The target is the C-type lysozyme inhibitor domain-containing protein from Acetobacter orientalis.

Target sequence: MARKISKPNKQISVSAIVLGLLLTACTQAQQPVGAEQGAIHIPVQHAEPIHTQQAAYHCTGSASLLAHIGPETTQVRYINAGAISLAVLPVDGQTQVFSNVIAASGAKYVAGEFVWWTKGSTAFFSSALLNNTGTLTCQETKPDTTHP

Starting minibinder sequence: SYDDDYYNFVIEYENQDGERKEFPLEIEKSYSDDSYDDAYREAREVYEILRRNPRYSNVRFSPQ

Folding the sequences together gives this model.
């Protein structure tokens, strides 16, 4: 009656190796610990250069729309990389990413209900949901070298 | 100019630089019997938008 089969339940060595490798692989997705700000990473599949521009605007118009974009100078970041065309600006105190859409003129960008539409140094901000509020007219501000 | 064509409100707030700012609101009078109440509601809505914005603090609303 041969009853003693040595258990190769030395699974400790095999399981520990496999478990160790899995843990190492899981920890490879580490991010920088410096959490001063969050980031979003979008890989660009075409070898297109990434162009980023920033512009500041002073907006006038409906008080309701102006409250959404903020009563102070609005900073807008434009990001272009191949087919990617984005406008990034704060709305309601939060960074919003506006995606480019087809327009007859200028560059039109949308995020939720909001529209940011540029034409030269002028931009227009509107809401598809706010009845009768019209649009904000926003003028690009130059680096201020004078104060009247 | 004729200020009688407008209701005036002021929203005060503190920005992230610690500066105290004013946002004056001029809302055109309408022919409605509810003209002031409609203007006040609009100004109040602007106040609530700014008050909820985490970039601002100590937001105050003053009808004029």
């Amino acid at each position: 009656m041969a009853r003693k089969i040595s258990k190769p339940n030395k699974q400790i060595s095999v399981s520990a190796i496999v478990l160790g490798l899995l843990l190492t692989a899981c920890t490879q997705a580490q991010q920088p610990v410096g959490a001063e700000q969050g980031a979003i990473h979008i890989p660009v599949q075409h070898a297109e250069p990434i162009h980023t521009q920033q512009a500041a605007y002073h907006c006038t118009g409906s008080a309701s729309l102006l409250a959404h974009i903020g009563p102070e100078t609005t900073q807008v970041r434009y990001i272009n990389a191949g087919a990617i065309s984005l406008a990034v600006l704060p709305v309601d105190g939060q960074t919003q990413v506006f995606s480019n859409v087809i327009a007859a003129s200028g560059a039109k960008y949308v995020a939720g209900e909001f529209v940011w539409w540029t034409k030269g140094s002028t931009a227009f901000f509107s809401s598809a949901l706010l009845n009768n509020t019209g649009t904000l007219t926003c003028q690009e501000t130059k680096p201020d070298t004078t104060h009247p | 100019s004729y200020d009688d064509d407008y209701y005036n409100f002021v929203i005060e707030y503190e920005n992230q630089d610690g500066e105290r700012k004013e946002f004056p609101l001029e809302i055109e009078k309408s022919y409605s019997d509810d003209s002031y109440d409609d203007a006040y509601r609009e100004a109040r809505e602007v106040y609530e938008i700014l008050r909820r914005n985490p970039r601002y603090s100590n937001v105050r609303f003053s009808p004029q």

Every structure and effect described here rests on a computer prediction of the interface, not on a measurement.

## Trial 1: Glu26

Problem: What happens when E26S replaces a glutamate in the binder's second strand with a small, neutral serine?

Solution: E26S is predicted to boost binding, and this variant becomes the template, the design on which further mutations are made. Neither Glu26 nor Ser26 keeps a steady hold on the target, so the contacts do not explain the gain.

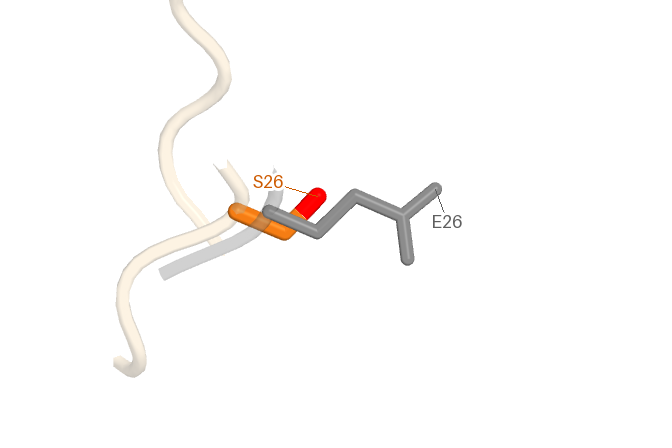
E26S, with the old side chain in gray and the new one in orange; target residues, blue in close-ups, are too distant to appear here. The close-ups each come from a single predicted structure, whose polar contacts are dashed; the text follows the consensus of the predictions, so the two can differ.

## Trial 2: Phe23 and Val46

Problem: How does the binder respond to F23R+V46A, which puts a charge on the second strand and trims a side chain on the helix?

Solution: F23R+V46A comes out far behind in the prediction and is dropped. In the template, Phe23 lies against the target's Ala63, Leu66, Ala67 and Pro71, while Val46 meets the target's Ala63 and Ser64. The variant cannot be placed on the target with confidence. Arginine probably suits this nonpolar patch poorly, and alanine may leave a gap, but their effects cannot be separated.

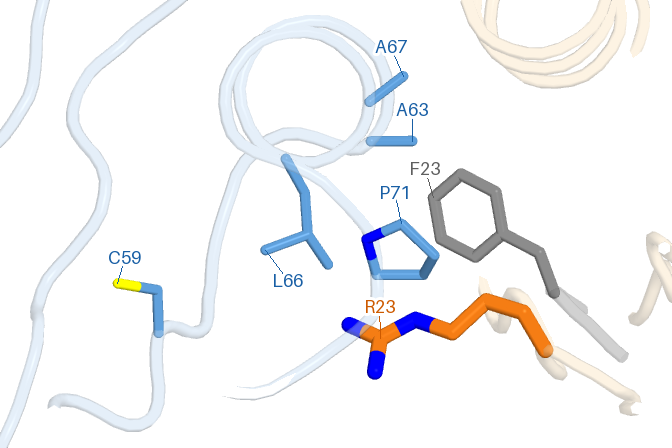
F23R beside the target's Cys59, Ala63, Leu66, Ala67 and Pro71.

## Trial 3: Leu25

Problem: What does a longer, more flexible side chain do on the second strand, as in L25M?

Solution: L25M leaves predicted binding about the same, so the template keeps leucine. The binder's Leu25 only grazes the target's Ala63, whereas Met25 settles against it. That closer fit is apparently too little to matter.

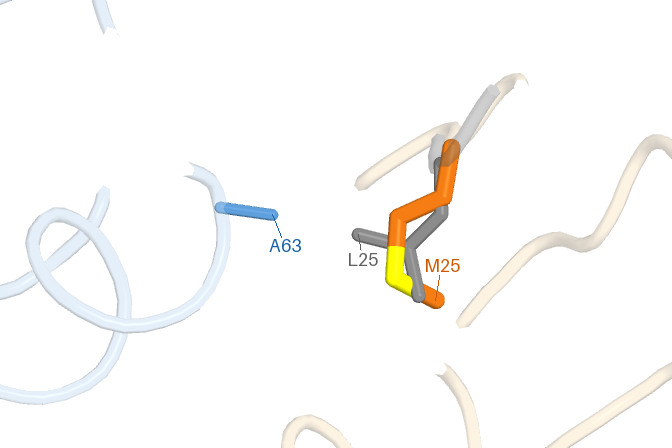
L25M next to the target's Ala63.

## Trial 4: Arg55

Problem: R55K exchanges one positive residue for another in a binder loop. Does the choice matter?

Solution: R55K is predicted to diminish binding and is not kept. The binder's Arg55 rests against the target's Pro90 and Gly93, but Lys55 finds no lasting partner, and the binder shifts position. Since the charge is unchanged, the shape of the side chain and how it packs seem to be what count here.

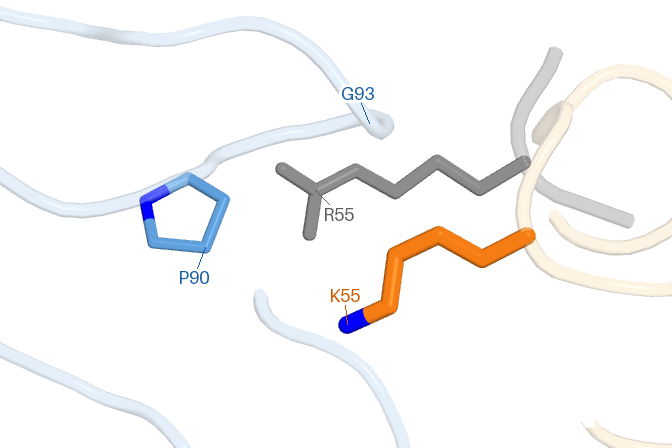
R55K with the target's Pro90 and Gly93.

## Trial 5: Leu25

Problem: How does a bulky aromatic ring fare on the second strand, introduced by L25W?

Solution: The calculation favors L25W, and it joins the template. The binder's Trp25 presses against the target's Ala63, which leucine only brushed. Methionine reached the same residue without benefit, so contact alone is not the explanation. A broad, rigid ring may cover the alanine's methyl group more effectively than a thin, flexible chain.

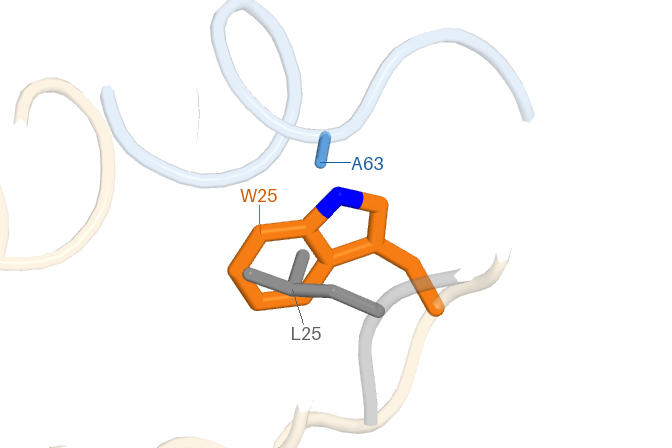
L25W next to the target's Ala63.

## Trial 6: Tyr13

Problem: What follows when Y13N swaps a tyrosine in the first strand for a shorter polar residue?

Solution: Y13N brings a large predicted loss, and the template stands. The binder's Tyr13 does two jobs, lying against the target's Pro71 and hydrogen bonding to its Glu72. Asn13 does neither, probably for lack of reach.

The binder also moves: its Asn15 loses a hydrogen bond to target Glu72, and its Phe23 leaves target Ala63 and Leu66. New contacts form, from Trp25 to target Pro71, Ile49 to target Ser64, and Asn53 to the backbone of target Gly93, but they do not compensate.

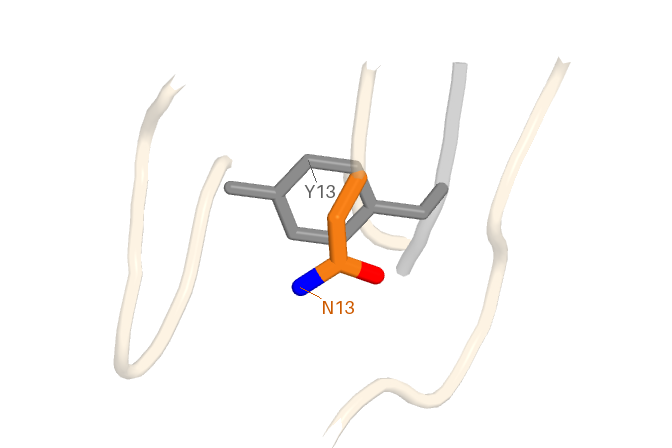
Y13N, with the old binder overlaid on the new pose and no target residue near enough to draw.

## Trial 7: Asp5 and Arg55

Problem: D5Y+R55L removes a charge from both the first strand and a loop. Which way does the prediction go?

Solution: D5Y+R55L comes out ahead, and both mutations are carried forward. Binder position 5 has no consistent target contact before or after. Leu55 gives up the hydrogen bond that Arg55 makes to the backbone of the target's Gly93 in this template, yet stays nestled against that glycine.

Neither the bond nor the positive charge appears essential. Together with the lysine result, this suggests that packing against the target's loop matters more, although the gain cannot be assigned to either mutation alone.

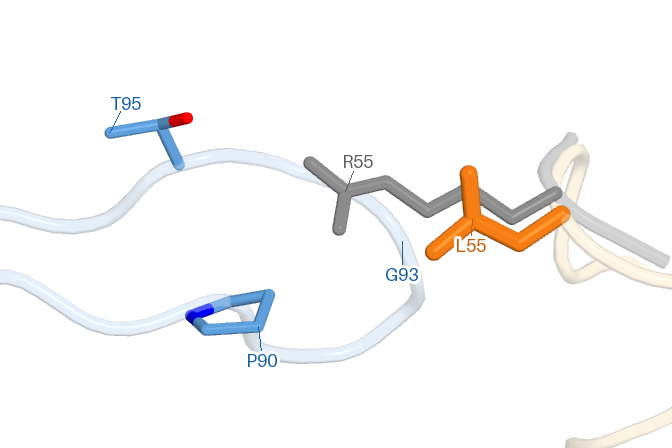
R55L near the target's Pro90, Gly93 and Thr95.

## Trial 8: Ile49

Problem: What is the effect of I49Q, which places a polar amide on the binder's helix?

Solution: I49Q is strongly disfavored by the calculation and is discarded. The binder's Ile49 sits against Ala67 and His68 on the target's helix, and with glutamine no reliable arrangement of the complex emerges. The branched hydrocarbon probably provides a snug, water-excluding fit between the helices that a flexible, polar side chain cannot reproduce.

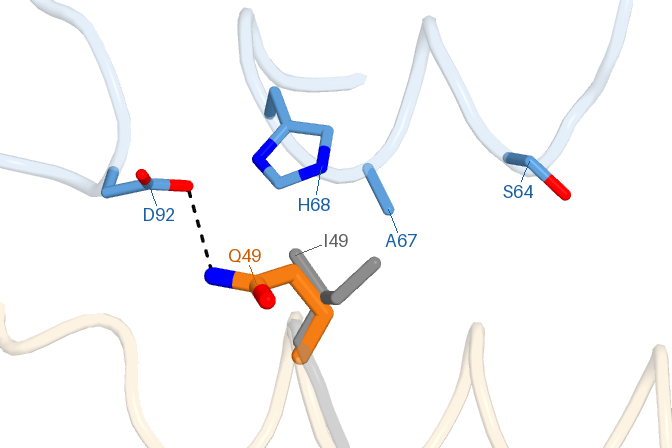
I49Q among the target's Ser64, Ala67, His68 and Asp92.

## Trial 9: Tyr31

Problem: Y31D turns an aromatic loop residue into a small acidic one. What does that do?

Solution: Y31D comes out about level in the prediction and is not adopted. Neither Tyr31 nor Asp31 of the binder engages the target consistently, which may be why such a marked change in chemistry has so little effect.

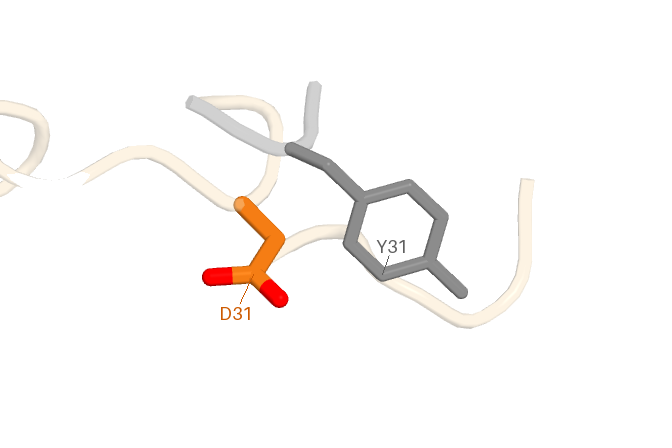
Y31D, with no target residue close enough to show.

## Trial 10: Asn8

Problem: How does the design fare when N8H brings a histidine ring to the first strand?

Solution: Predicted binding is essentially unchanged by N8H, and the template retains asparagine. Although binder position 8 shares a strand with Tyr13, it makes no stable contact with the target in either form.

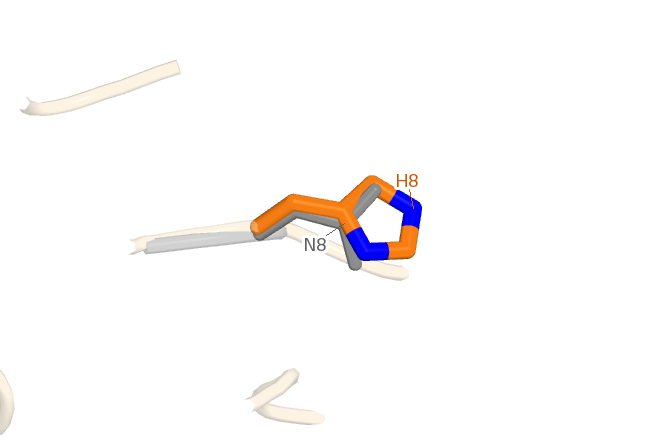
N8H, with no target residue within drawing range.

## Trial 11: Ile11

Problem: What comes of I11V, which shortens a first-strand side chain by one carbon?

Solution: I11V yields a predicted gain and enters the template. Neither Ile11 nor Val11 has a lasting contact with the target, but elsewhere the binder's Lys21 now lies against the target's Glu72. The smaller residue may let the strands settle differently, bringing a positive side chain up to the acidic one. If so, the benefit is indirect.

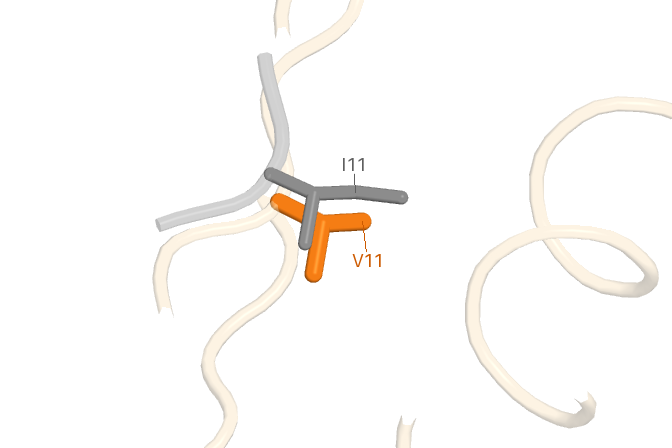
I11V, with no target residue near enough to appear.

## Trial 12: Tyr13

Problem: Y13W keeps this first-strand position aromatic while enlarging the ring. How does it compare?

Solution: Y13W is predicted to diminish binding sharply, so tyrosine stays. Trp13 still meets the target's Pro71 but makes no hydrogen bond to its Glu72. The binder's Asn15 also loses its bond to that glutamate, its Glu19 is no longer close to it, and its Tyr56 comes off target Pro71. A ring alone seems insufficient: tyrosine probably has the size and the hydroxyl placement to serve both target residues at once.

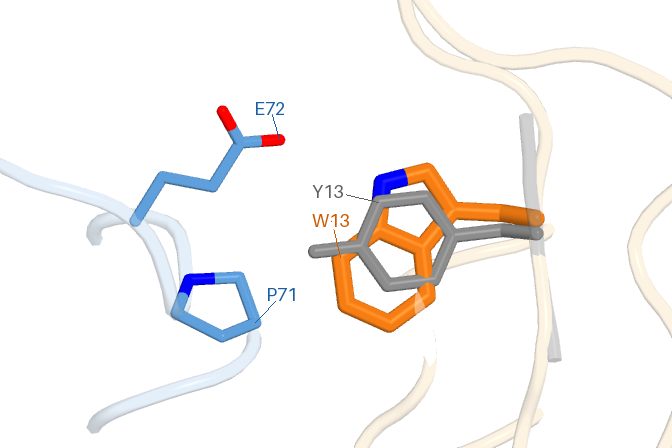
Y13W beside the target's Pro71 and Glu72.

## Trial 13: Tyr13 and Val46

Problem: What happens with Y13F+V46L, which removes the tyrosine's hydroxyl and lengthens a nonpolar helix residue?

Solution: Y13F+V46L falls far behind in the prediction and is set aside. In the template, Tyr13 holds the target's Pro71 and Glu72, and Val46 fits against the target's Ala63 and Ser64. The variant's placement is too uncertain to read contacts from. Phenylalanine cannot supply the side-chain hydrogen bond, and leucine may crowd the target's helix. Either or both could be responsible.

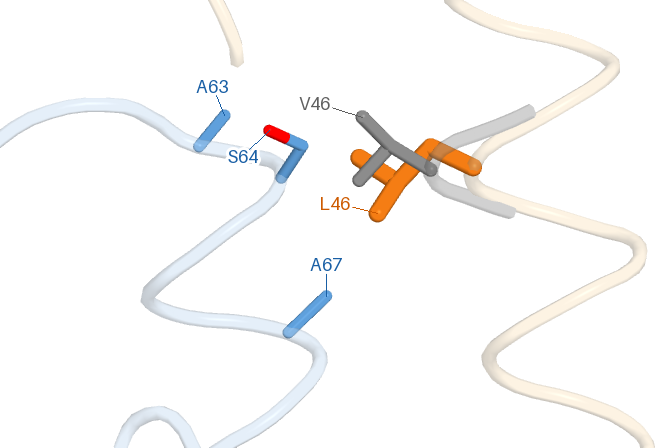
V46L, with the variant overlaid on the earlier design's pose, near the target's Ala63, Ser64 and Ala67.

## Trial 14: Phe23

Problem: How does the second strand respond to a proline, introduced by F23P?

Solution: The result of F23P is a large predicted loss, and the template is unchanged. The binder's Phe23 spans the target's Ala63, Leu66 and Pro71, while Pro23 holds none of them. The binder shifts, and its Glu42 reaches target Ala63, but its Tyr13 and Asn15 lose their hydrogen bonds to target Glu72, and its Glu19 moves away from that residue.

Proline removes both the aromatic surface and a backbone NH of the kind that pairs strands. The loss may therefore reflect a distorted sheet as well as missing packing.

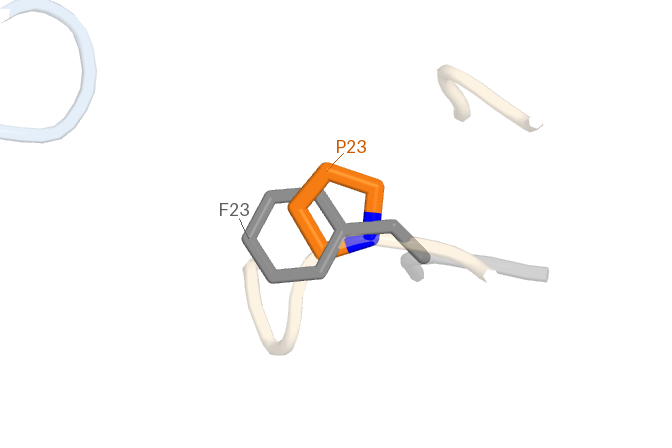
F23P, with the old binder superimposed on the new pose and no target residue close enough to draw.

## Trial 15: Glu19

Problem: E19R reverses a charge on the binder's second strand. What does the calculation make of it?

Solution: E19R is disfavored, so glutamate remains. The binder's Glu19 sits near the target's Glu72, and replacing one of two neighboring negative charges with a positive one might be expected to help. Arg19, however, forms no steady contact with the target, so no salt bridge appears. The contacts leave the loss unexplained.

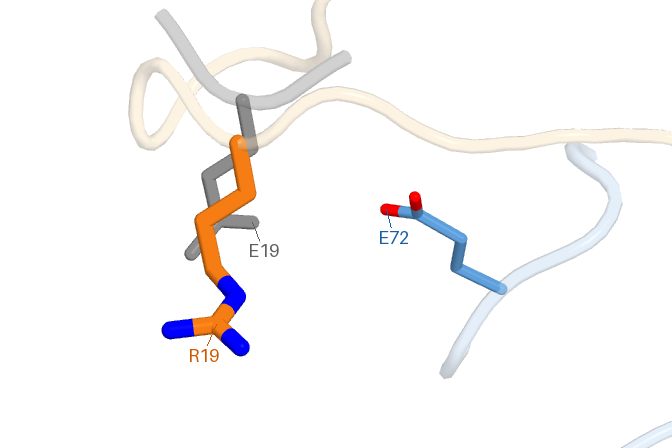
E19R with the target's Glu72.

## Trial 16: Lys21 and Leu50

Problem: What results from K21Q+L50D, which neutralizes a strand residue and adds an acid to the helix?

Solution: K21Q+L50D is predicted to diminish binding greatly and is not retained. In the template, Lys21 leans on the target's Glu72, and Leu50 covers the target's Ala67 and Pro71. With both replaced, the prediction finds no dependable way to seat the binder. Burying aspartate against nonpolar residues is likely to be costly, but losing the lysine may contribute too.

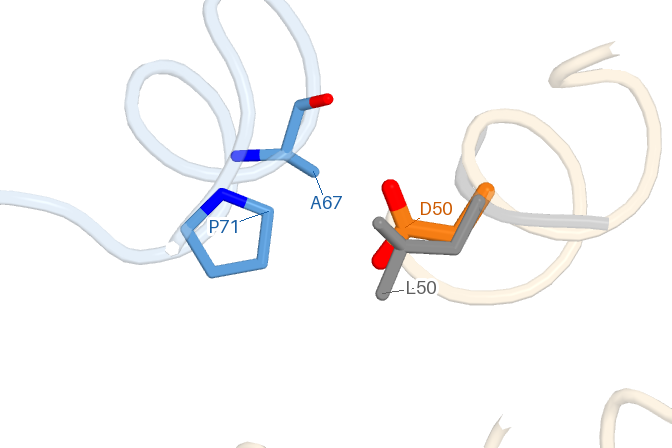
L50D, with the variant superimposed on the earlier design's pose, beside the target's Ala67 and Pro71.

## Trial 17: Asn53

Problem: N53S trades one small polar loop residue for another. How does it turn out?

Solution: N53S ends up far behind in the prediction, and asparagine is kept. Both Asn53 and Ser53 only skim the target's Asp92 and Gly93, so the local contacts do not account for the drop. Elsewhere, the binder's Lys21 and Glu19 draw away from the target's Glu72. Asparagine often stabilizes turns, and it may shape this loop in a way that affects how the whole binder sits.

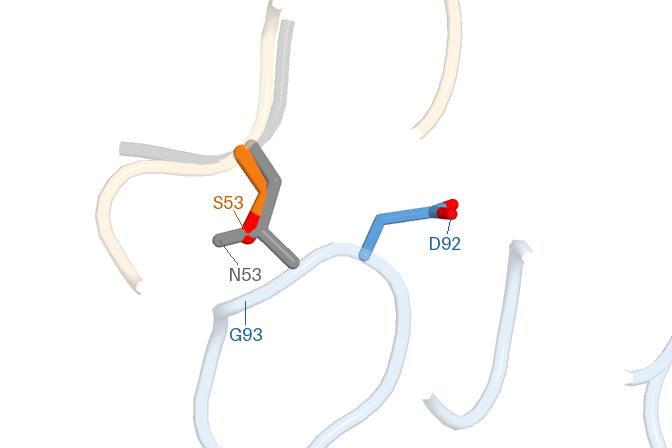
N53S near the target's Asp92 and Gly93.

## The final design

The best design is the template from trial 11. It carries D5Y+I11V+L25W+E26S+R55L and comes out far ahead of the starting binder, with a confidently predicted interface.

Final sequence: SYDDYYYNFVVEYENQDGERKEFPWSIEKSYSDDSYDDAYREAREVYEILRRNPLYSNVRFSPQ

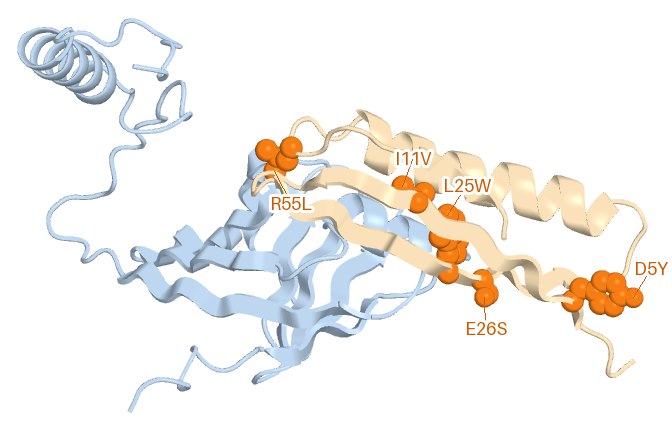
The final complex, with the target in pale blue, the binder in pale orange and the side chains that differ from the start as orange spheres.

## What this target wants from a binder

The predictions favor a nonpolar surface laid over the target's helix, from Ala63 to His68, and the nearby Pro71. The binder's second strand supplies aromatic rings at Phe23 and Trp25, and its helix supplies aliphatic side chains at Val46, Ile49 and Leu50. Its Tyr56 adds further cover for target Pro71.

At the target's Glu72, the calculation favors well-placed hydrogen bond donors. The binder's Tyr13 bonds to it while resting on the neighboring proline, supported by a bond from Asn15 and contact from Lys21. At the target's Gly93, close packing appears more useful than positive charge, and the binder's Pro54 and Leu55 provide it. Binder residues with little or no contact matter as well, with Val11, Ser26 and Asn53 each preferred over the alternative compared.

The predictions argue against charged or polar residues in the nonpolar patch, proline at binder position 23, lysine at 55 and the replacements tried for Tyr13, though some of that evidence comes from paired mutations. They also disfavor arginine in place of the binder's Glu19, so removing an apparent charge clash is no guarantee of a predicted gain.